The target is a host attachment protein from Bacteroidota.

Target sequence: MTRNMGIWIDGSKAVIIELNGDEAIIQEVLANVDYRERIPGEGKNAAGFGNQYFDMEHRKEHRIQDQRKHFLDNVRTHALSADQLVVFGPAGTKTELEKMFRLDHIMAGKLLAVHTAPVMTHNQMTAWIRKYFKNTHVEL

Starting nanobody, numbered sequentially along the chain rather than by an antibody scheme: EVQLVESGGGLVQTGDSLRLSCAASGSDISGLLMAWFRQAPGKQRELVARVGASGNTKYADFAKVRFTISRDTAKQTVYLQMSSLRPEDTAVYYCAVVEIFDLYWGQGTQVTVSS

A model of the two together, with the target as the first chain:
Amino acid sequence: MTRNMGIWIDGSKAVIIELNGDEAIIQEVLANVDYRERIPGEGKNAAGFGNQYFDMEHRKEHRIQDQRKHFLDNVRTHALSADQLVVFGPAGTKTELEKMFRLDHIMAGKLLAVHTAPVMTHNQMTAWIRKYFKNTHVEL
Amino acid sequence: EVQLVESGGGLVQTGDSLRLSCAASGSDISGLLMAWFRQAPGKQRELVARVGASGNTKYADFAKVRFTISRDTAKQTVYLQMSSLRPEDTAVYYCAVVEIFDLYWGQGTQVTVSS
């Protein structure tokens, strides 16, 4: 039996829905990306002020990129069981996932499409995925 | 709104090859599932081949050996290379894009294979 999967994804989470016959198995992967700046200390003098701000911006950017990579790697891990998959969502995170999957020999063979889609409930996501794979059924 | 225009059909003889093209405009098809279907007179429209966002392909059994689907993302174009054509391949060939809930079709291109 072909394992069909849909991944709804935005900047905060991915909802992974595997169709298994009449059942749907739903898993949620949280991004846990902290965009807030963290201040390491206080009482600093004016002489180091400018360099300290540049260093903080650099560390913040690296931390955010690492957290996003970890999030997308987790999504990949949950998607390994799929034979065919579609990715959908409202924002640019789906495009990041698409790029990662296209460069991944295993995942590239599974990826059918990437679609723009709004924020929706788990029931709406499941219905969209069932209809999508019904429409793409290619066996005679 | 995506628009699909097929071309490359015609009258050919048994054993010939033919390359069909499907040009997309109005929307970016790079991340979408694309397909070729065909419909012979008096028959239902049937899938020939499909190609996914990453270039992954799947074929109907009658097409696995003789037909090749491909896409050129930069040109927004999908191809069907048909070889060793037979009279039973005579049909209107349609390009389709798979949206979330709908298939969108081109107008079709006629392929006629004579004995």
């Amino acid at each position: 039996m072909t394992r069909n999967m849909g991944i709804w994804i935005d900047g905060s989470k991915a909802v992974i829905i595997e169709l298994n016959g009449d059942e749907a198995i739903i898993q949620e992967v949280l991004a846990n990306v902290d965009y807030r700046e963290r201040i390491p200390g206080e009482g600093k003098n004016a002489a180091g002020f400018g360099n300290q701000y540049f260093d903080m911006e650099h560390r913040k950017e690296h931390r955010i990129q690492d957290q996003r990579k970890h999030f997308l790697d987790n999504v990949r891990t949950h998607a390994l069981s799929a034979d065919q998959l579609v990715v959908f969502g409202p924002a640019g995170t789906k495009t990041e996932l698409e790029k990662m999957f296209r460069l991944d020999h295993i995942m590239a063979g599974k990826l059918l499409a990437v679609h723009t889609a709004p924020v929706m409930t788990h029931n709406q996501m499941t219905a969209w995925i069932r209809k999508y794979f019904k429409n793409t059924h290619v066996e005679l | 709104e995506v628009q699909l225009v097929e071309s490359g059909g015609g009258l050919v003889q048994t054993g010939d090859s033919l390359r069909l093209s499907c040009a997309a405009s109005g929307s970016d098809i790079s991340g979408l599932l694309m397909a070729w279907f065909r419909q012979a007179p008096g028959k239902q429209r049937e899938l020939v081949a499909r190609v996914g966002a990453s270039g992954n392909t799947k074929y109907a059994d009658f097409a696995k050996v003789r037909f090749t689907i491909s896409r050129d993302t930069a040109k927004q174009t999908v191809y069907l290379q048909m070889s060793s054509l037979r009279p039973e391949d005579t049909a209107v060939y349609y390009c389709a894009v798979v949206e979330i809930f709908d298939l969108y079709w081109g107008q079709g291109t006629q392929v006629t294979v004579s004995s």

All structures and changes in binding described here come from computation, with nothing measured.

Consider G31S, in the binder's CDR1. Relative to the starting design, predicted affinity is raised. Gly31 forms a backbone-to-backbone hydrogen bond with target Val114, on a strand. Ser31 keeps it and adds a hydrogen bond to Glu98 on a target helix. A small hydroxyl is a good partner for a carboxylate, which probably explains the gain. The G31S design becomes the template.

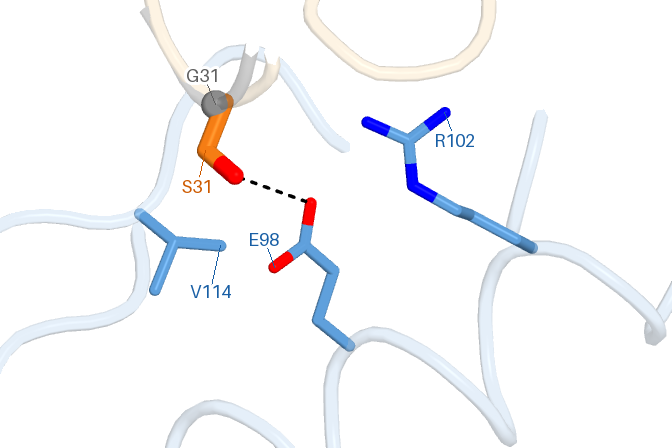
G31S beside target Glu98, Arg102 and Val114, with the old side chain gray, the new one orange and the target's residues blue. The close-ups each come from a single predicted structure, whose polar contacts are dashed; a bond that most other predictions lack is treated as absent in the text.

Provided E99L is present in CDR3, the binder's hold on the target is expected to stay about the same. Binder Glu99 only grazes target His115 and Tyr132, and Leu99 does likewise. With so little contact, exchanging a charge for a hydrocarbon seems to matter little. The template keeps Glu99.

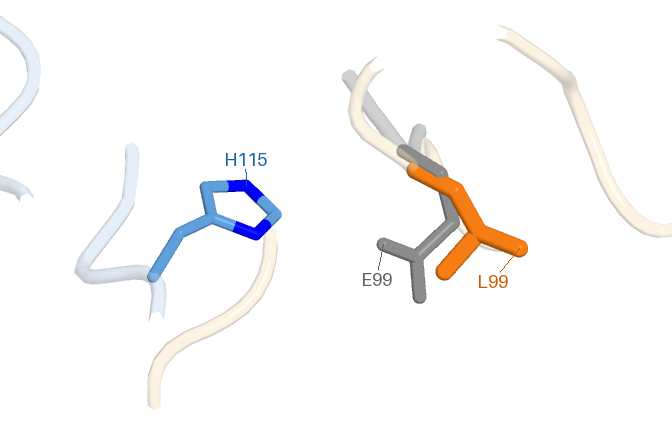
E99L near target His115.

Status of I100V, also in CDR3: predicted affinity improved over the template. Binder Ile100 rests against target His115 and Trp128, and Val100, shorter by a carbon, meets the same rings. The smaller side chain may fit more comfortably, but the contacts themselves do not explain the improvement. The template is now G31S/I100V.

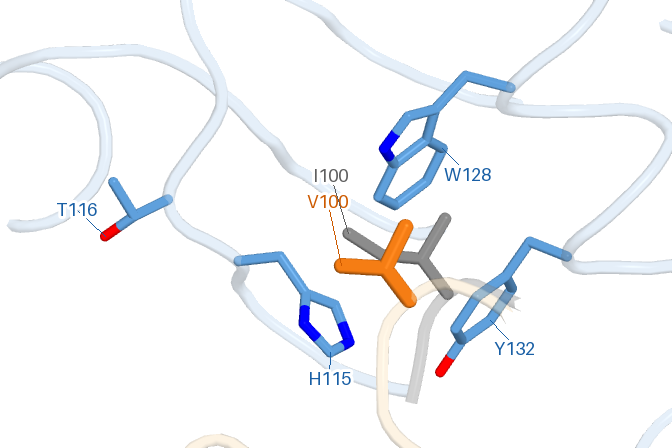
I100V with target His115, Thr116, Trp128 and Tyr132.

In the R50S variant, the modelled interaction with the target is greatly weakened. Arg50, in the binder's CDR2, hydrogen-bonds to target Gln84 and to the backbone of Val138, and also lies against Val138. Ser50 makes no lasting contact with the target. Serine can form hydrogen bonds too, but it apparently lacks the reach needed here. Arg50 stays.

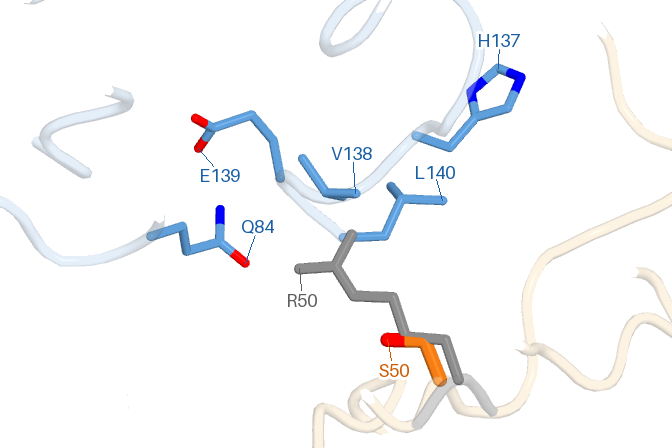
R50S with target Gln84 and the stretch from His137 to Leu140.

Were the binder to take on L32N in CDR1, the predicted result would be a large loss of binding. Leu32 only brushes target Leu112 through His115, and Asn32 brushes the same stretch except for Val114.

More changes elsewhere. Binder Ser31 loses its hydrogen bond to target Glu98, binder Val98 leaves target Tyr132, and binder Ala53 shifts from target Leu111 to Ala113. Binder Ser54 gains contacts with target Ala108 and Leu111, evidently without compensating. Leucine may serve mainly to position the binding loops, and it remains in the template.

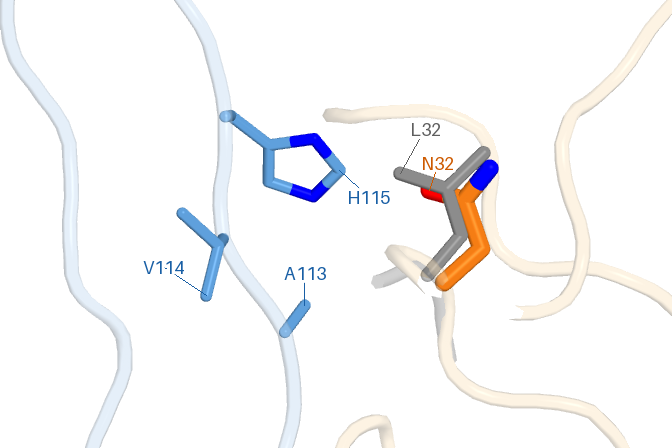
L32N beside target Ala113, Val114 and His115.

Once F101Y is introduced in CDR3, the predicted interaction persists essentially unaltered. Binder Phe101 lies against Trp128 and Lys131 on a target helix. Tyr101 retains the Lys131 contact but not the one with Trp128, and its hydroxyl finds no hydrogen-bond partner on the target. Either ring seems acceptable, and the template keeps Phe101.

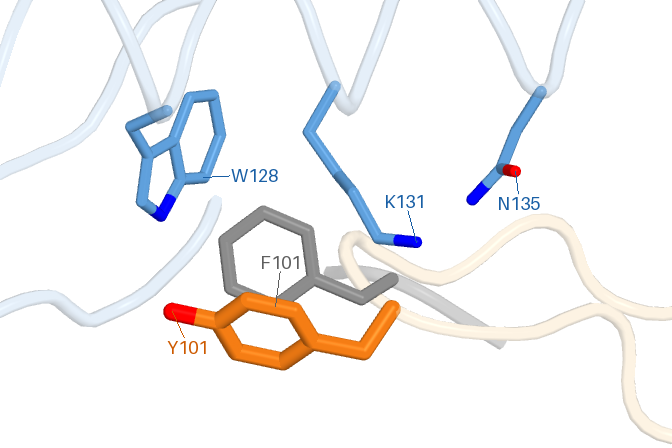
F101Y with target Trp128, Lys131 and Asn135.

Consider R50F. Predicted affinity is lowered relative to the template. Binder Phe50 packs against target Leu112 and Val138, but cannot reproduce arginine's hydrogen bonds to Gln84 and the Val138 backbone. Binder Ala53 also loses its packing against target Leu111. The drop is smaller than with serine, suggesting that bulk recovers part of arginine's contribution while the polar tip supplies the rest. This step is not carried forward.

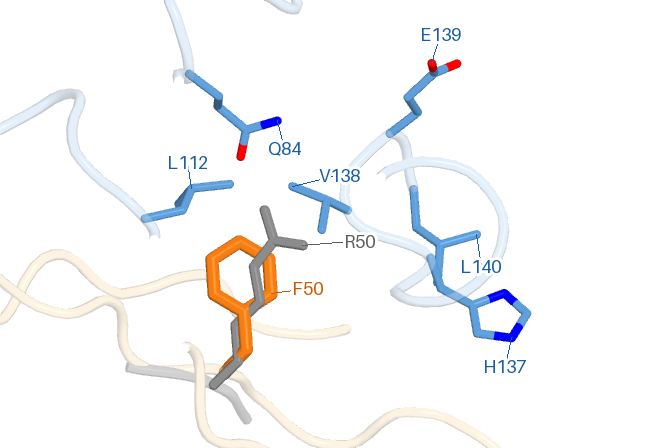
R50F with target Gln84, Leu112 and His137 through Leu140.

Provided V98I is present in CDR3, the binder's hold is predicted to loosen. Binder Val98 sits against target Tyr132, and Ile98 extends to Asn135 as well. Nearby, the backbone of binder Glu99 gains a hydrogen bond to target Asn135 and binder Val100 meets target Tyr132, while binder Phe101 comes away from target Lys131. The extra carbon may nudge CDR3 into a less favorable position despite the new contacts. Val98 is retained.

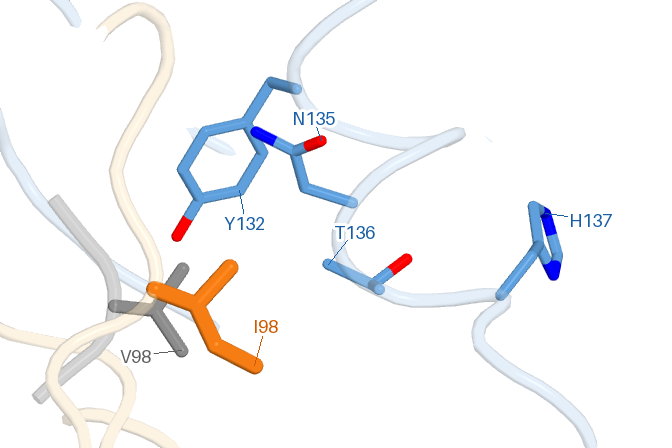
V98I with target Tyr132, Asn135, Thr136 and His137.

Status of L32V: predicted affinity sharply diminished versus the template. Like asparagine, valine keeps faint contact with target Leu112, Ala113 and His115 but not Val114, and binder Val98 again leaves target Tyr132. Binder Arg71 also comes close to target Arg102, bringing positive charges together. Being hydrophobic is evidently not enough at position 32, so leucine's length and shape probably matter. The mutation is dropped.

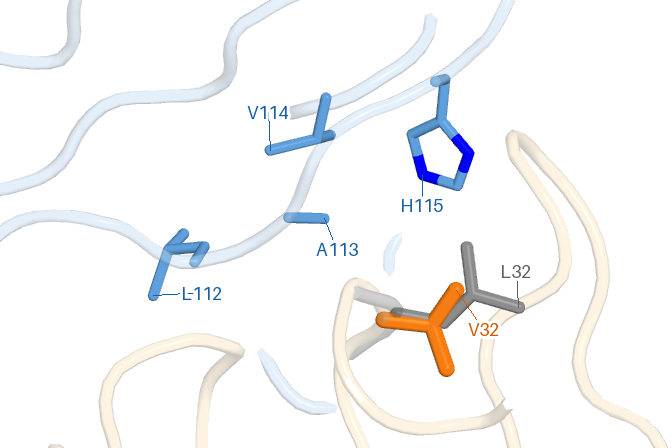
L32V beside target Leu112 through His115.

In the L33F variant, the computed interaction is much weaker. Leu33, in the binder's CDR1, lightly touches target Leu112, Ala113, Tyr132 and Val138. Phe33 packs more firmly, against Thr136 and Val138, but binder Arg71 again approaches the like-charged target Arg102. The larger ring may shift how the binder sits, at a cost that outweighs the local packing. The template keeps Leu33.

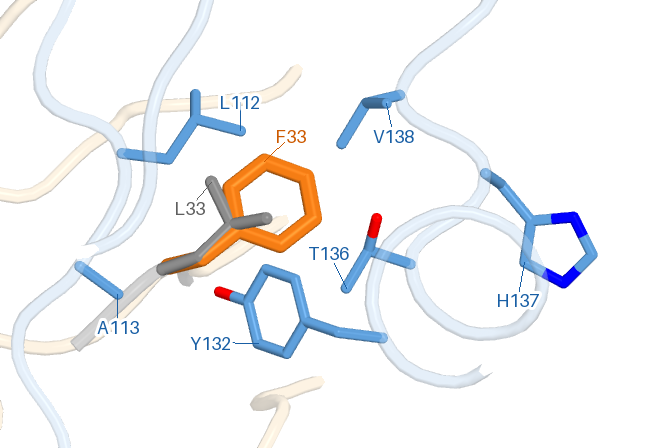
L33F with target Leu112, Ala113, Tyr132 and Thr136 through Val138.

Were the binder to take on L32P, a loss of binding would be expected, though a smaller one than with asparagine or valine. Pro32 preserves leucine's light contact with target Leu112 through His115. However, the backbone of binder Ser30 loses its hydrogen bond to target Arg102, and binder Val98 leaves target Tyr132. Binder Ala53 gains packing against target Ala113, and binder Ser54 bonds to the target backbone at Ala108 and Leu111.

Each replacement of Leu32 alters contacts well away from itself, which supports the idea that leucine helps hold the loops in place. It stays in the template.

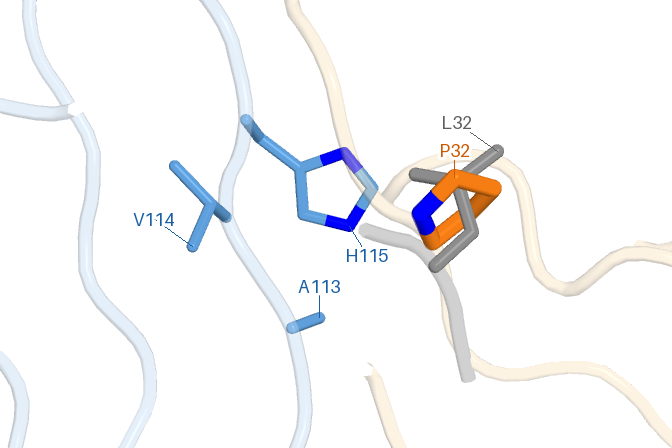
L32P beside target Ala113, Val114 and His115.

Once A53Y is introduced in CDR2, the predicted interaction weakens greatly. Binder Ala53 packs against target Leu111 and uses its backbone to hydrogen-bond with Arg102 and the backbone of Leu112. Tyr53 keeps the Leu111 and Leu112 contacts, hydrogen-bonds to Glu98 and Arg102, and packs against those residues and Val114.

Binder Ser31, Leu32 and Ser54 pick up contacts too, but the bonds from binder Ser31 to target Glu98 and from binder Ser30 to target Arg102 disappear. The ring probably crowds a site that CDR1 already serves, taking over its partners. Ala53 is kept.

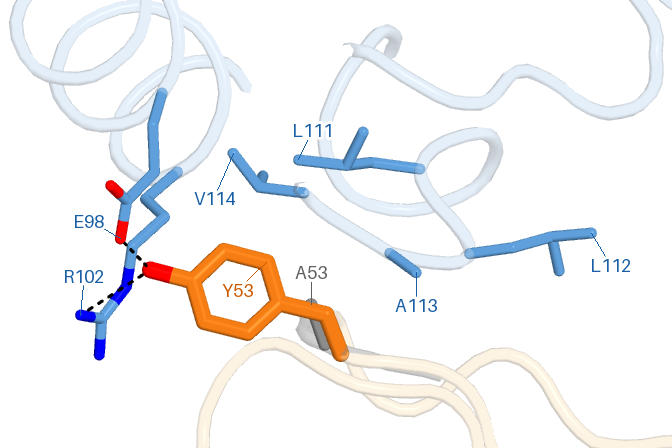
A53Y with target Glu98, Arg102 and Leu111 through Val114.

Consider S31N. Predicted affinity falls far below that of the template. Binder Asn31 preserves the backbone bond to target Val114, packs against Val114 and Glu98, and hydrogen-bonds to Arg102. Serine's hydrogen bond to target Glu98 is gone, as is the packing of binder Ala53 against target Leu111. Taken with the glycine result, this suggests that the site rewards a compact hydroxyl and accommodates a larger amide poorly. Ser31 remains.

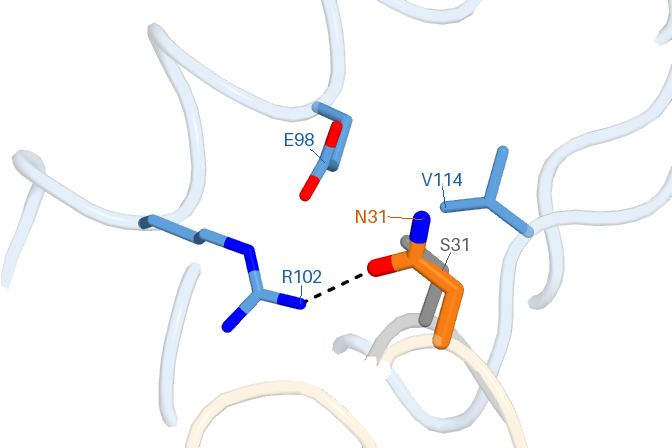
S31N with target Glu98, Arg102 and Val114.

Provided S54A is present in CDR2, the binder's hold is predicted to tighten. Binder Ser54 rests only against target Ala108, whereas Ala54 also packs against Arg102 and Leu111. Binder Ala53 gains a backbone-to-backbone hydrogen bond with target Leu111, and binder Phe101 replaces Val98 against target Tyr132. Removing a hydroxyl that has no target partner plausibly lets the loop settle closer to this largely nonpolar patch. The template becomes G31S/S54A/I100V.

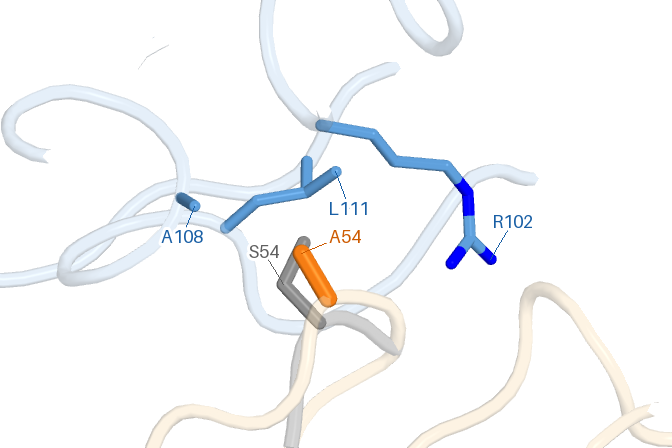
S54A with target Arg102, Ala108 and Leu111.

Status of S30T, in CDR1: predicted affinity retained from the template. Binder Ser30 and Thr30 each hydrogen-bond to target Arg102 through the backbone, which likely explains why the added methyl makes little difference. The template keeps Ser30.

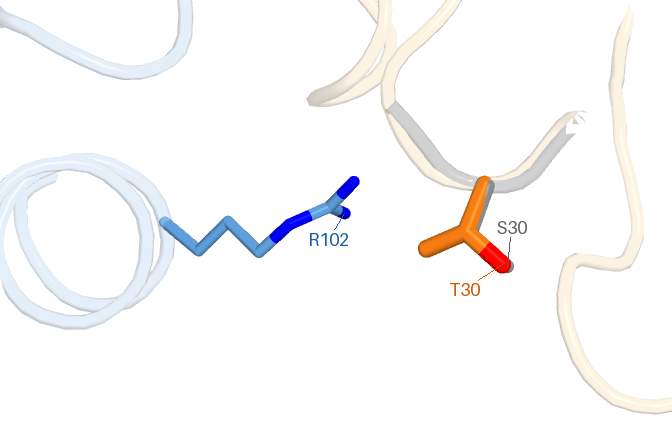
S30T beside target Arg102.

The best design overall is G31S/S54A/I100V. It is predicted to bind far better than the starting nanobody, and its interface is modelled with confidence.

Final sequence: EVQLVESGGGLVQTGDSLRLSCAASGSDISSLLMAWFRQAPGKQRELVARVGAAGNTKYADFAKVRFTISRDTAKQTVYLQMSSLRPEDTAVYYCAVVEVFDLYWGQGTQVTVSS

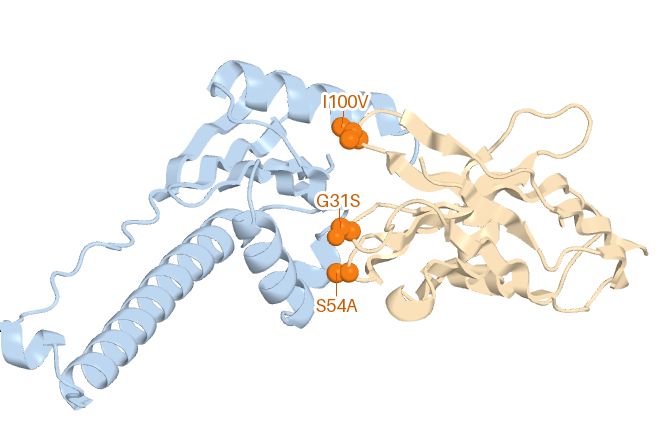
The whole final complex, with the target pale blue, the binder pale orange and the side chains changed by G31S/S54A/I100V as orange spheres.

Around target Glu98, Arg102 and Ala108 through Val114, the predictions favor small binder side chains and close backbone contact. Serine suits position 31, where it bonds to target Glu98, and alanine suits 53 and 54. Position 30 works through its backbone and accepts serine or threonine. Binder Asn56, never varied, bonds to the backbone of target Gly109.

At binder position 50 they favor the long, hydrogen-bonding arginine, which reaches target Gln84 and joins binder Leu33, Phe37 and Leu47 around target Val138. In CDR3 they favor compact valines at 98 and 100, against target Thr136 and the His115 and Trp128 rings respectively, with phenylalanine or tyrosine at 101 beside target Lys131. Position 99 tolerates glutamate or leucine.

The predictions argue against replacing binder Arg50 or Leu32, even though the leucine hardly touches the target, and against enlarging binder Ser31, Leu33, Ala53 or Val98. They also caution against changes that bring binder Arg71 near target Arg102. On this surface, a bulkier side chain that gains contacts of its own often disturbs others and lowers predicted affinity.